A lysine near the start of the target chain stands out at this site, placing a positive charge beside a run of hydrophobic helical side chains. The target is a PRD domain-containing protein from Carnobacteriaceae, and the binder is a 126-residue nanobody. Every structure and every shift in binding described here is computed, and none has been measured.

Target sequence: MIQEKLAVLKNSQVIDDEAYNYSQDAIEYLKKRKLIEQDDEADVFITHLAMATARQQTDEVIASVDESIKNEIQQSEHYEKAVDVWNELKQLAPTKFGSGEEGYFLLHLVTMMQTNG

Starting nanobody, numbered sequentially rather than by an antibody scheme: QVQLVESGGGLVQAGGSLRLSCAASGRTFIDYDMGWFRQAPGKEREIVGAIAALRDSTYYADSVRGRVTISRDYAQNTVYLQMNSLKPEDTAVYYCAAEAFTGGRVFTREEFYDYWGQGTQVTVSS

The predicted pose of the binder on its target:
């Protein structure tokens, strides 16, 4: 699933090698930290990360996540850990992300941690 | 994984309306972009429209723009395709499809969609 998705995105030139490689590094990071056991547990986060990484080389700007959703994730018991995880993954990134992107990463990480326990 | 089941197809007279439903299961589809595709006899499968995850922005193919509306019900984990002013040319098998949220605009090509329903037949009589 996620490995096939990344291949389709790369072969279609929707993402470049840099976004592809960062996405693979992020998967390995999540597995080494035991946040996931199987790659597909992070499919939404990784798909968005790949697309967002490629997007930073363009003029495309996306709208920020809705305020009610932001408030909901900030109240999650997983929020502080999601922030820590994102801060570590951000250090591996080949680019800097706009603030509109980072809210979605936190949403996906919280959702992933709620699903995976 | 997401599992998709379409319903609501059938026979309808030209000028009529029909609402198709796509129930998602296995996990919530809040994080998935959802698309509706159709395949008429002897033709390639084509996009009808799509709705983005979280922001609910929509895309509609030119052939149906103004006549269809995509909406979703997060409580029932269901996406709908409302079709109005139906024409015999709308006769096709209609498929619901899903892909993980991309953050950008929705994809219109079927190879980007990871999960597919079995389809529901819509027949529009003249």
């Amino acid at each position: 699933m996620i490995q096939e998705k990344l291949a389709v995105l790369k072969n279609s030139q929707v993402i470049d090698d840099e976004a592809y490689n960062y996405s693979q590094d992020a998967i390995e990071y999540l597995k080494k930290r035991k946040l996931i056991e199987q790659d597909d547990e992070a499919d939404v986060f990784i798909t968005h990360l790949a697309m967002a990484t490629a997007r930073q080389q363009t003029d495309e700007v996306i709208a920020s996540v809705d305020e009610s959703i932001k408030n909901e994730i900030q109240q999650s018991e997983h929020y502080e850990k999601a922030v820590d995880v994102w801060n570590e993954l951000k250090q591996l990134a080949p680019t800097k992300f706009g603030s509109g992107e980072e809210g979605y990463f936190l949403l996906h990480l919280v959702t992933m941690m709620q699903t995976n326990g | 994984q997401v599992q998709l089941v379409e319903s609501g197809g059938g026979l309808v007279q030209a000028g009529g309306s029909l609402r198709l439903s796509c129930a998602a299961s296995g996990r919530t589809f809040i994080d998935y972009d959802m698309g509706w595709f159709r395949q008429a006899p002897g033709k390639e499968r084509e996009i009808v429209g799509a709705i983005a995850a979280l922001r609910d922005s929509t895309y509609y193919a030119d052939s149906v723009r103004g006549r269809v509306t995509i909406s979703r019900d997060y409580a029932q984990n269901t996406v709908y395709l409302q079709m109005n002013s139906l024409k015999p040319e709308d006769t096709a098998v209609y498929y619901c499809a899903a892909e993980a949220f991309t953050g950008g605009r929705v994809f219109t090509r079927e190879e980007f969609y990871d999960y597919w329903g079995q389809g529901t037949q819509v027949t529009v009589s003249s």

That lysine, target Lys5, initially forms salt bridges with binder Glu99 and Asp114 in CDR3. The same loop lays Phe101, Phe107 and Phe112 against the target, while CDR1 meets target Asp43 and Val44. All edits are to the binder.

## Round 1: Positions 30, 55 and 105

The Ile30→Arg + Arg55→Val + Arg105→Pro variant is predicted to enhance affinity. In CDR1, Ile30 has no steady partner, whereas Arg30 forms a salt bridge with target Glu72. Positions 55 and 105 only graze the target before and after, so the new charge pair is a plausible source of the gain, though it is not tested alone. All three edits carry forward.

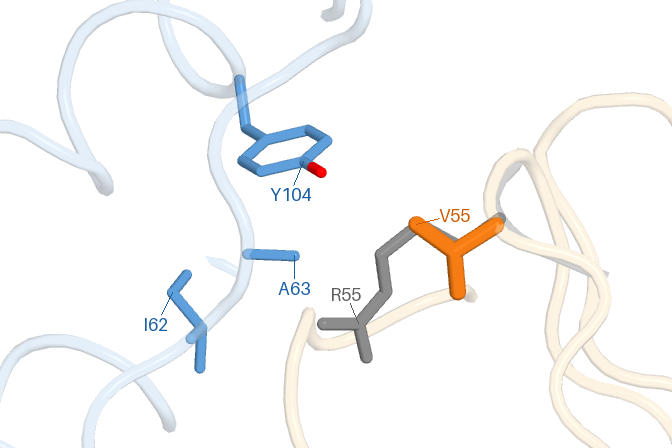
Binder Arg55→Val, with the old side chain gray, the new one orange, and target Ile62, Ala63 and Tyr104 blue. The close-ups each come from a single predicted structure, whose polar contacts are dashed; some don't hold up in repeat predictions, and the text doesn't count them.

## Round 2: Positions 30, 55 and 99

If Arg30→Ile + Val55→Arg + Glu99→Asp is applied, binding is expected to go down. The shorter Asp99 still pairs with target Lys5, and position 55 remains peripheral, but Ile30 gives up the bridge to target Glu72. This again suggests that Arg30 is useful, and the edits are dropped.

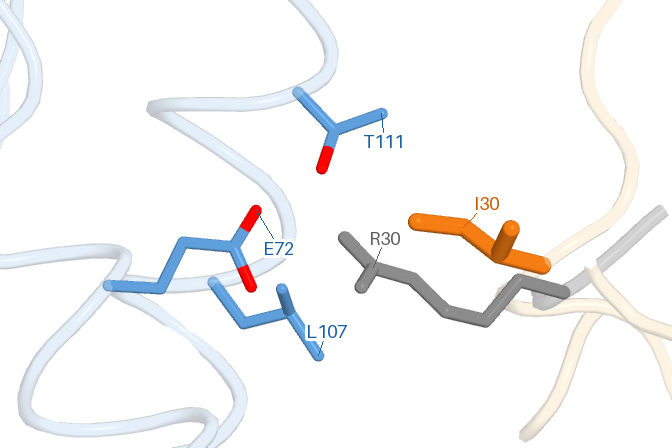
Binder Arg30→Ile with target Glu72, Leu107 and Thr111.

## Round 3: The middle of CDR3

The computed verdict on Ala100→Arg + Thr102→Ser + Gly103→Tyr + Gly104→Asp is sharply reduced binding. Beforehand, Ala100 sits against target Val44 and Thr47, Thr102 against target Met51, and both glycines skim the surface. The variant cannot be placed reliably, so its contacts are unknown. Larger side chains may crowd this close-fitting stretch, which stays as it was.

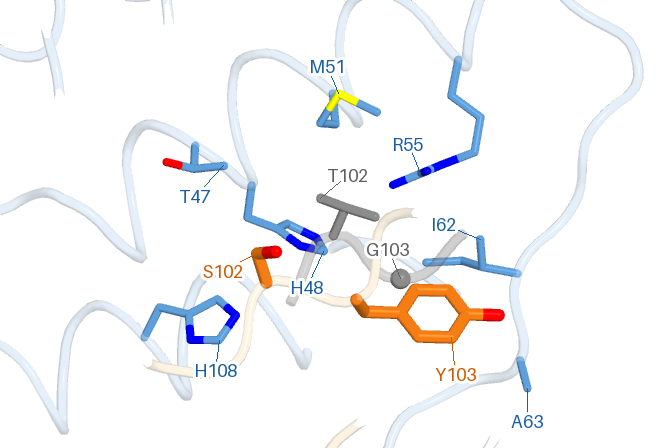
Binder Gly103→Tyr + Thr102→Ser with target residues including His48, Met51 and Arg55.

## Round 4: Positions 101, 107 and 109

Grafting Phe101→Tyr + Phe107→Leu + Arg109→Val onto the best design so far greatly loosens its predicted grip. Phe101 normally rests on target His48 and Tyr104, and Phe107 on target Leu9, Val14 and Met51, while Arg109 has no lasting contact. No trustworthy pose emerges. An added hydroxyl or a lost ring could spoil the fit, and none of the edits is kept.

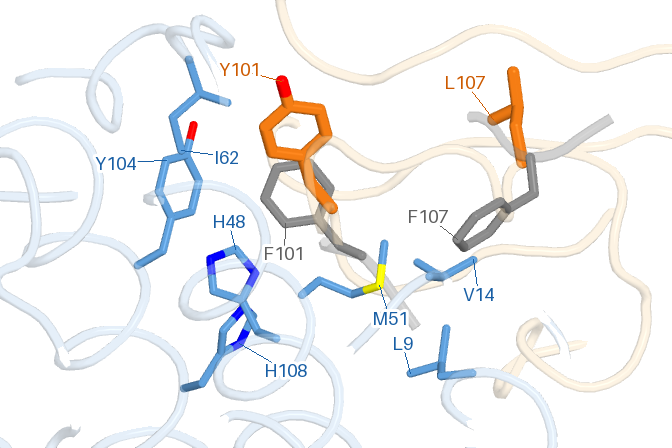
Binder Phe101→Tyr + Phe107→Leu with target residues including Leu9, His48, Met51 and Tyr104.

## Round 5: An edit in each loop

The Tyr32→Phe + Leu54→Ser + Ala100→Leu variant is modelled as strongly affinity-reducing. It removes the hydroxyl from Tyr32, which hydrogen-bonds to target Asp43, takes a leucine away from target Tyr104, and adds bulk beside target Val44 and Thr47. Any of these could hurt, but the new arrangement is too uncertain to interpret. The set is discarded.

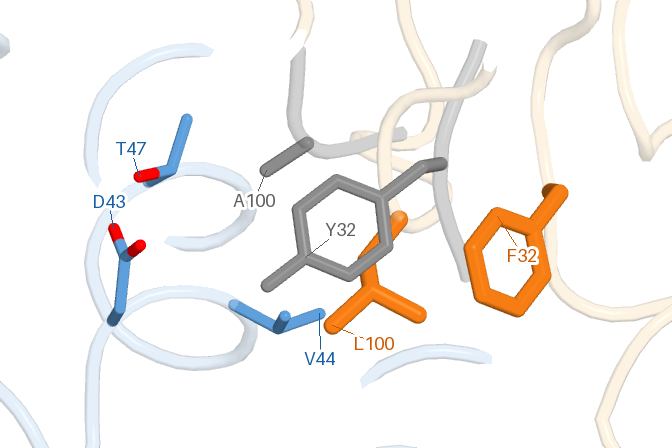
Binder Ala100→Leu + Tyr32→Phe with target Asp43, Val44 and Thr47.

## Round 6: Positions 105 and 114

With Pro105→Glu + Asp114→Val applied, predicted binding falls steeply. Asp114 touches target Met1 and makes a salt bridge to target Lys5, which valine cannot do. Glu105 could also bring negative charge near target Glu60. Without a dependable pose, both explanations remain inferences, and neither edit is retained.

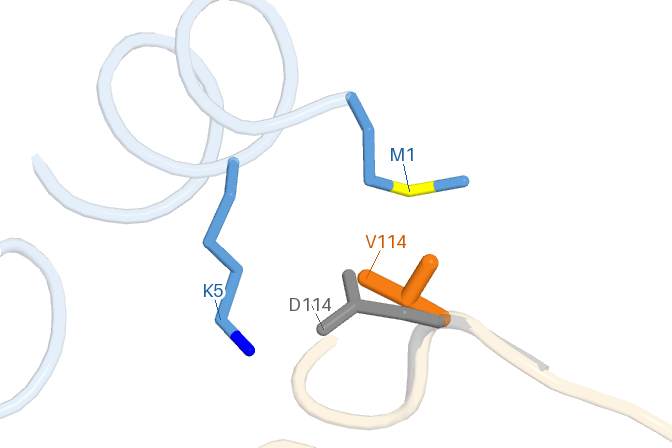
Binder Asp114→Val, laid onto the earlier design's pose, with target Met1 and Lys5.

## Round 7: Positions 30, 99 and 104

The verdict on Arg30→Asn + Glu99→Lys + Gly104→Ser is much weaker predicted binding. Asn30 lacks the charge that pairs with target Glu72, and Lys99 would face target Lys5 with a like charge. Ser104 adds a side chain where the loop brushes the target. Poor charge matching is a reasonable guess, although the complex is not modelled with confidence. The edits are left behind.

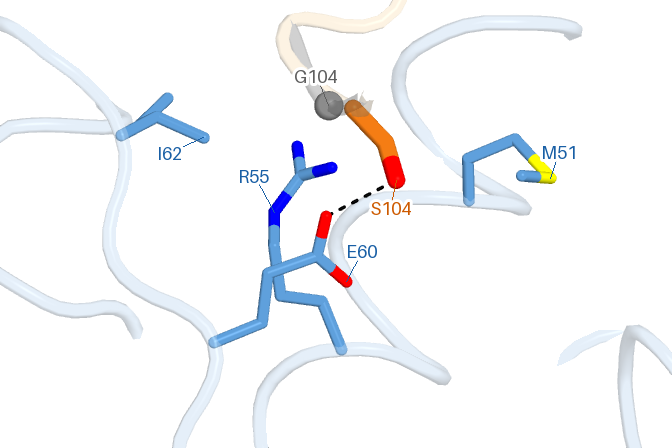
Binder Gly104→Ser with target Met51, Arg55, Glu60 and Ile62.

## Round 8: Positions 32, 104 and 114

Adding Tyr32→Thr + Gly104→Ser + Asp114→Ser to the best design so far is expected to loosen its hold severely. Small polar residues replace both the ring on target Val44 and the acid on target Lys5, and no reliable placement results. Ser104 recurs, but again in company, so its own effect is unknown. Nothing carries forward.

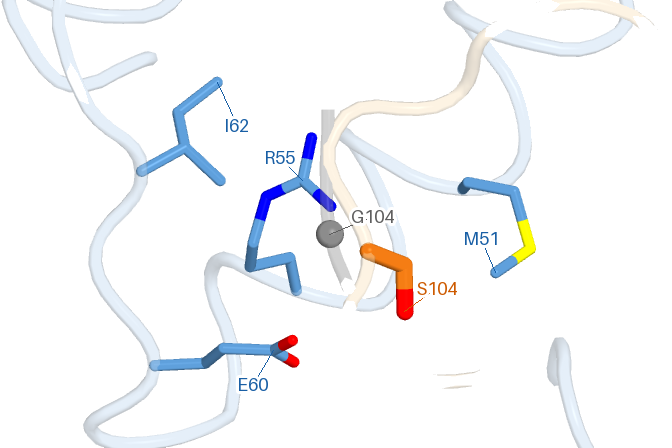
Binder Gly104→Ser shown beside target Met51, Arg55, Glu60 and Ile62.

## Round 9: Positions 99 and 101

In the modelled complex, Glu99→Phe + Phe101→Met is an affinity-reducing change. Phe99 trades the salt bridge for packing against target Lys5 and Thr47. Met101 keeps target Tyr104 but exchanges target His48 for His108, and binder Phe112 loses its backbone hydrogen bond to target Lys5. Extra packing by binder Leu54 and Pro105 apparently does not compensate, and the pair is dropped.

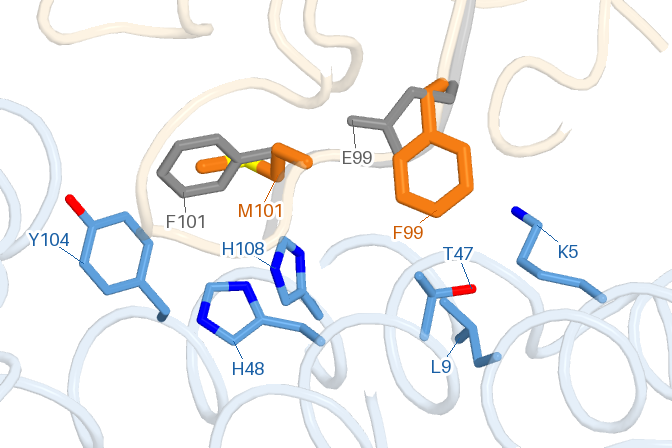
Binder Phe101→Met + Glu99→Phe with target residues including Lys5, Thr47, His48 and Tyr104.

## Round 10: Positions 31, 99, 102 and 110

If Asp31→Leu + Glu99→Ala + Thr102→Ala + Glu110→Pro is applied, binding is predicted to go up. Leu31 keeps the contact with target Val44 and extends to target Leu107 and Thr111, a largely nonpolar patch that should suit leucine better than aspartate. Ala102 retains target Met51 and a backbone hydrogen bond to target Arg55, but loses the one to target His48. Position 110 has no steady partner either way, although neighbouring Glu111 now meets target Val8.

Notice that Ala99 gives up its bridge to target Lys5, so that bridge appears dispensable in this combination. All four edits are adopted.

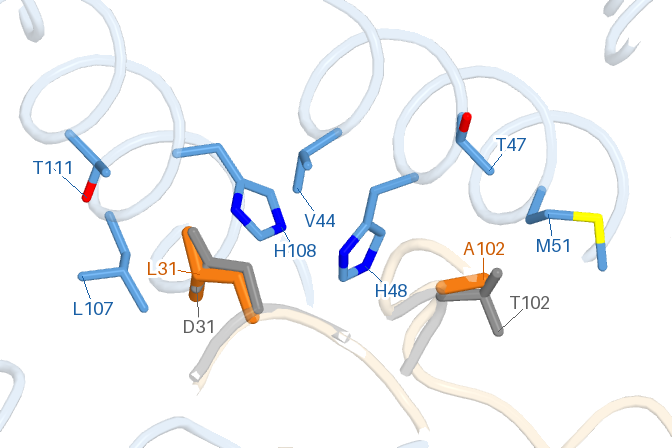
Binder Thr102→Ala + Asp31→Leu with target residues including Val44, Met51, Leu107 and Thr111.

## Round 11: Positions 32, 103 and 112

For Tyr32→Asp + Gly103→Arg + Phe112→Trp, the computed verdict is a large loss of binding. Phe112 nestles among target Val8, Leu9, Ser12 and Val14, where tryptophan may be too big. Asp32 could be repelled by target Asp43, and Arg103 by target Arg55. There is no credible pose to check these ideas against, and the set is rejected.

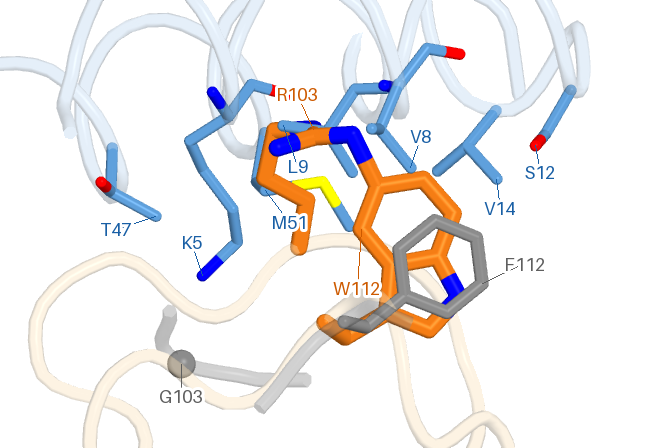
Binder Phe112→Trp + Gly103→Arg, laid onto the earlier design's pose, with target residues including Val8, Leu9, Val14 and Met51.

## Round 12: Positions 27, 34 and 102

Grafting Arg27→Lys + Met34→Val + Ala102→Gly onto the best design so far improves its predicted grip. Neither CDR1 position holds the target steadily, just before or after the edit. Gly102 loses the packing against target Met51 but keeps the backbone bond to target Arg55, and binder Phe107 regains target Val14. These contacts do not clearly explain the gain. All three edits stay.

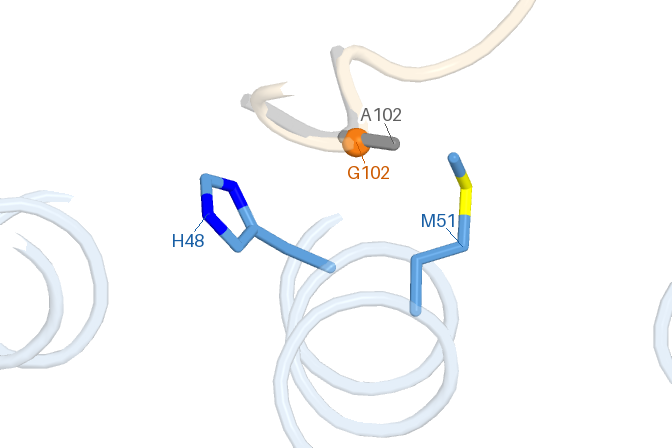
Binder Ala102→Gly with target His48 and Met51.

## Round 13: Positions 102, 107 and 114

The Gly102→Trp + Phe107→Lys + Asp114→Leu variant is predicted to reduce affinity greatly. Lys107 puts a charge where a ring lay on target Val14 and Met51, Leu114 cannot form the bridge to target Lys5, and Trp102 adds considerable bulk. Each is a possible cause, with the binder's placement left unresolved. The edits are set aside.

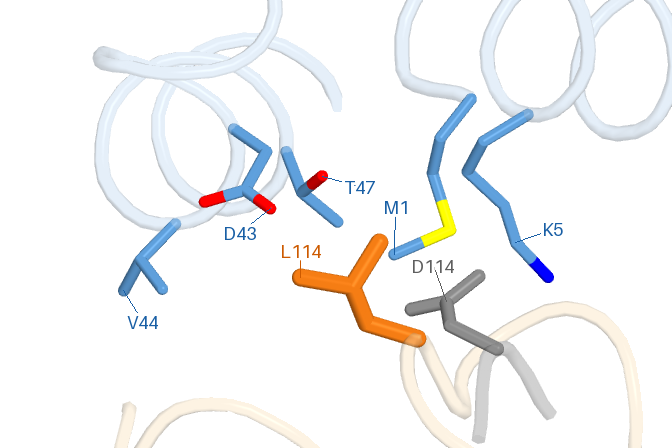
Binder Asp114→Leu with target residues including Met1 and Lys5.

## Round 14: Positions 102 and 105

Once Gly102→His + Pro105→Asp is applied, computed binding rises. His102 keeps the backbone bond to target Arg55, restores the one to target His48, and leans on target Met51. Asp105, however, sits near the like charge of target Glu60, which proline only brushed. Binder Leu31 and Phe107 also lose touch with target His108 and Val14, respectively. The histidine's contacts may outweigh these costs, and both edits are kept.

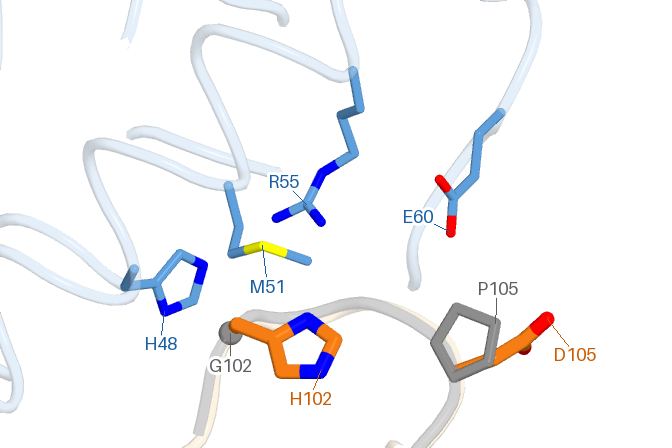
Binder Gly102→His + Pro105→Asp with target His48, Met51, Arg55 and Glu60.

## Round 15: Positions 30 and 107

The predicted verdict on Arg30→Asn + Phe107→Tyr is far weaker binding. Asn30 cannot sustain the salt bridge to target Glu72, and Tyr107 would bring a hydroxyl toward the nonpolar target residues Leu9 and Met51. The pose is uncertain and the two effects cannot be separated. Neither edit is taken up.

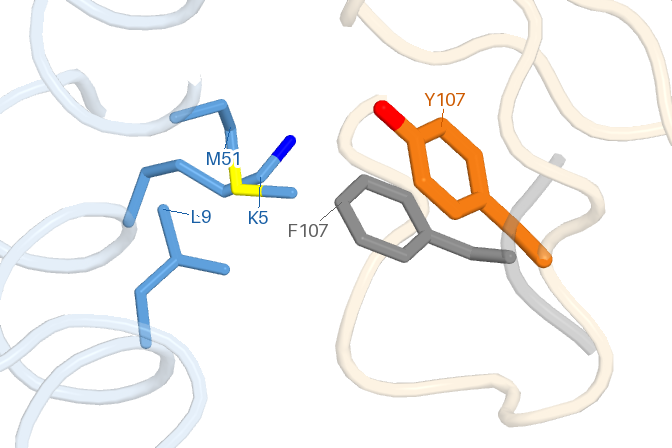
Binder Phe107→Tyr, laid onto the earlier design's pose, with target Lys5, Leu9 and Met51.

## What the target wants

The best design overall comes from round 14. Its interface is modelled confidently, and it is predicted to bind far better than the start. It carries Arg27→Lys + Ile30→Arg + Asp31→Leu + Met34→Val + Arg55→Val + Glu99→Ala + Thr102→His + Arg105→Asp + Glu110→Pro.

Final sequence: QVQLVESGGGLVQAGGSLRLSCAASGKTFRLYDVGWFRQAPGKEREIVGAIAALVDSTYYADSVRGRVTISRDYAQNTVYLQMNSLKPEDTAVYYCAAAAFHGGDVFTRPEFYDYWGQGTQVTVSS

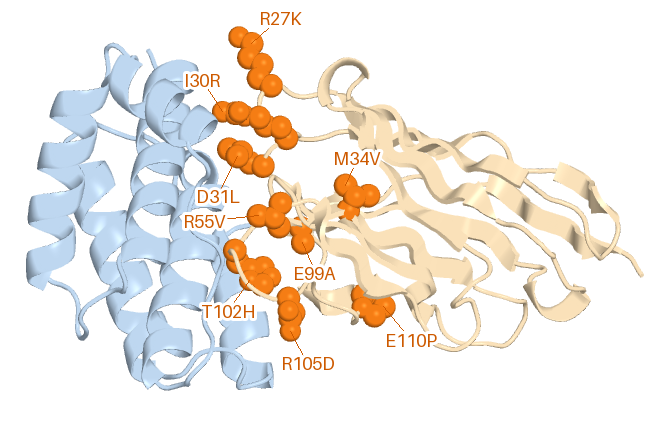
The whole final complex, with the target pale blue, the binder pale orange, and side chains that differ from the start as orange spheres.

Because the edits come in groups, preferences at single positions are inferences. The predictions favor two charge pairs: binder Arg30 with target Glu72, and binder Asp114 with target Lys5. They also favor phenylalanines at binder positions 101, 107 and 112, with Leu31, Tyr32 and a small Ala100 around target Val44, and Leu54 on target Tyr104. Binder position 102 bonds through its backbone and accepts several residues, with histidine also covering target Met51. Position 99 can do without its acid when alanine takes its place.

The changes to avoid, on these predictions, are removing either charge pair, replacing the interface aromatics even with close relatives, and enlarging binder Ala100, Gly103 or Gly104.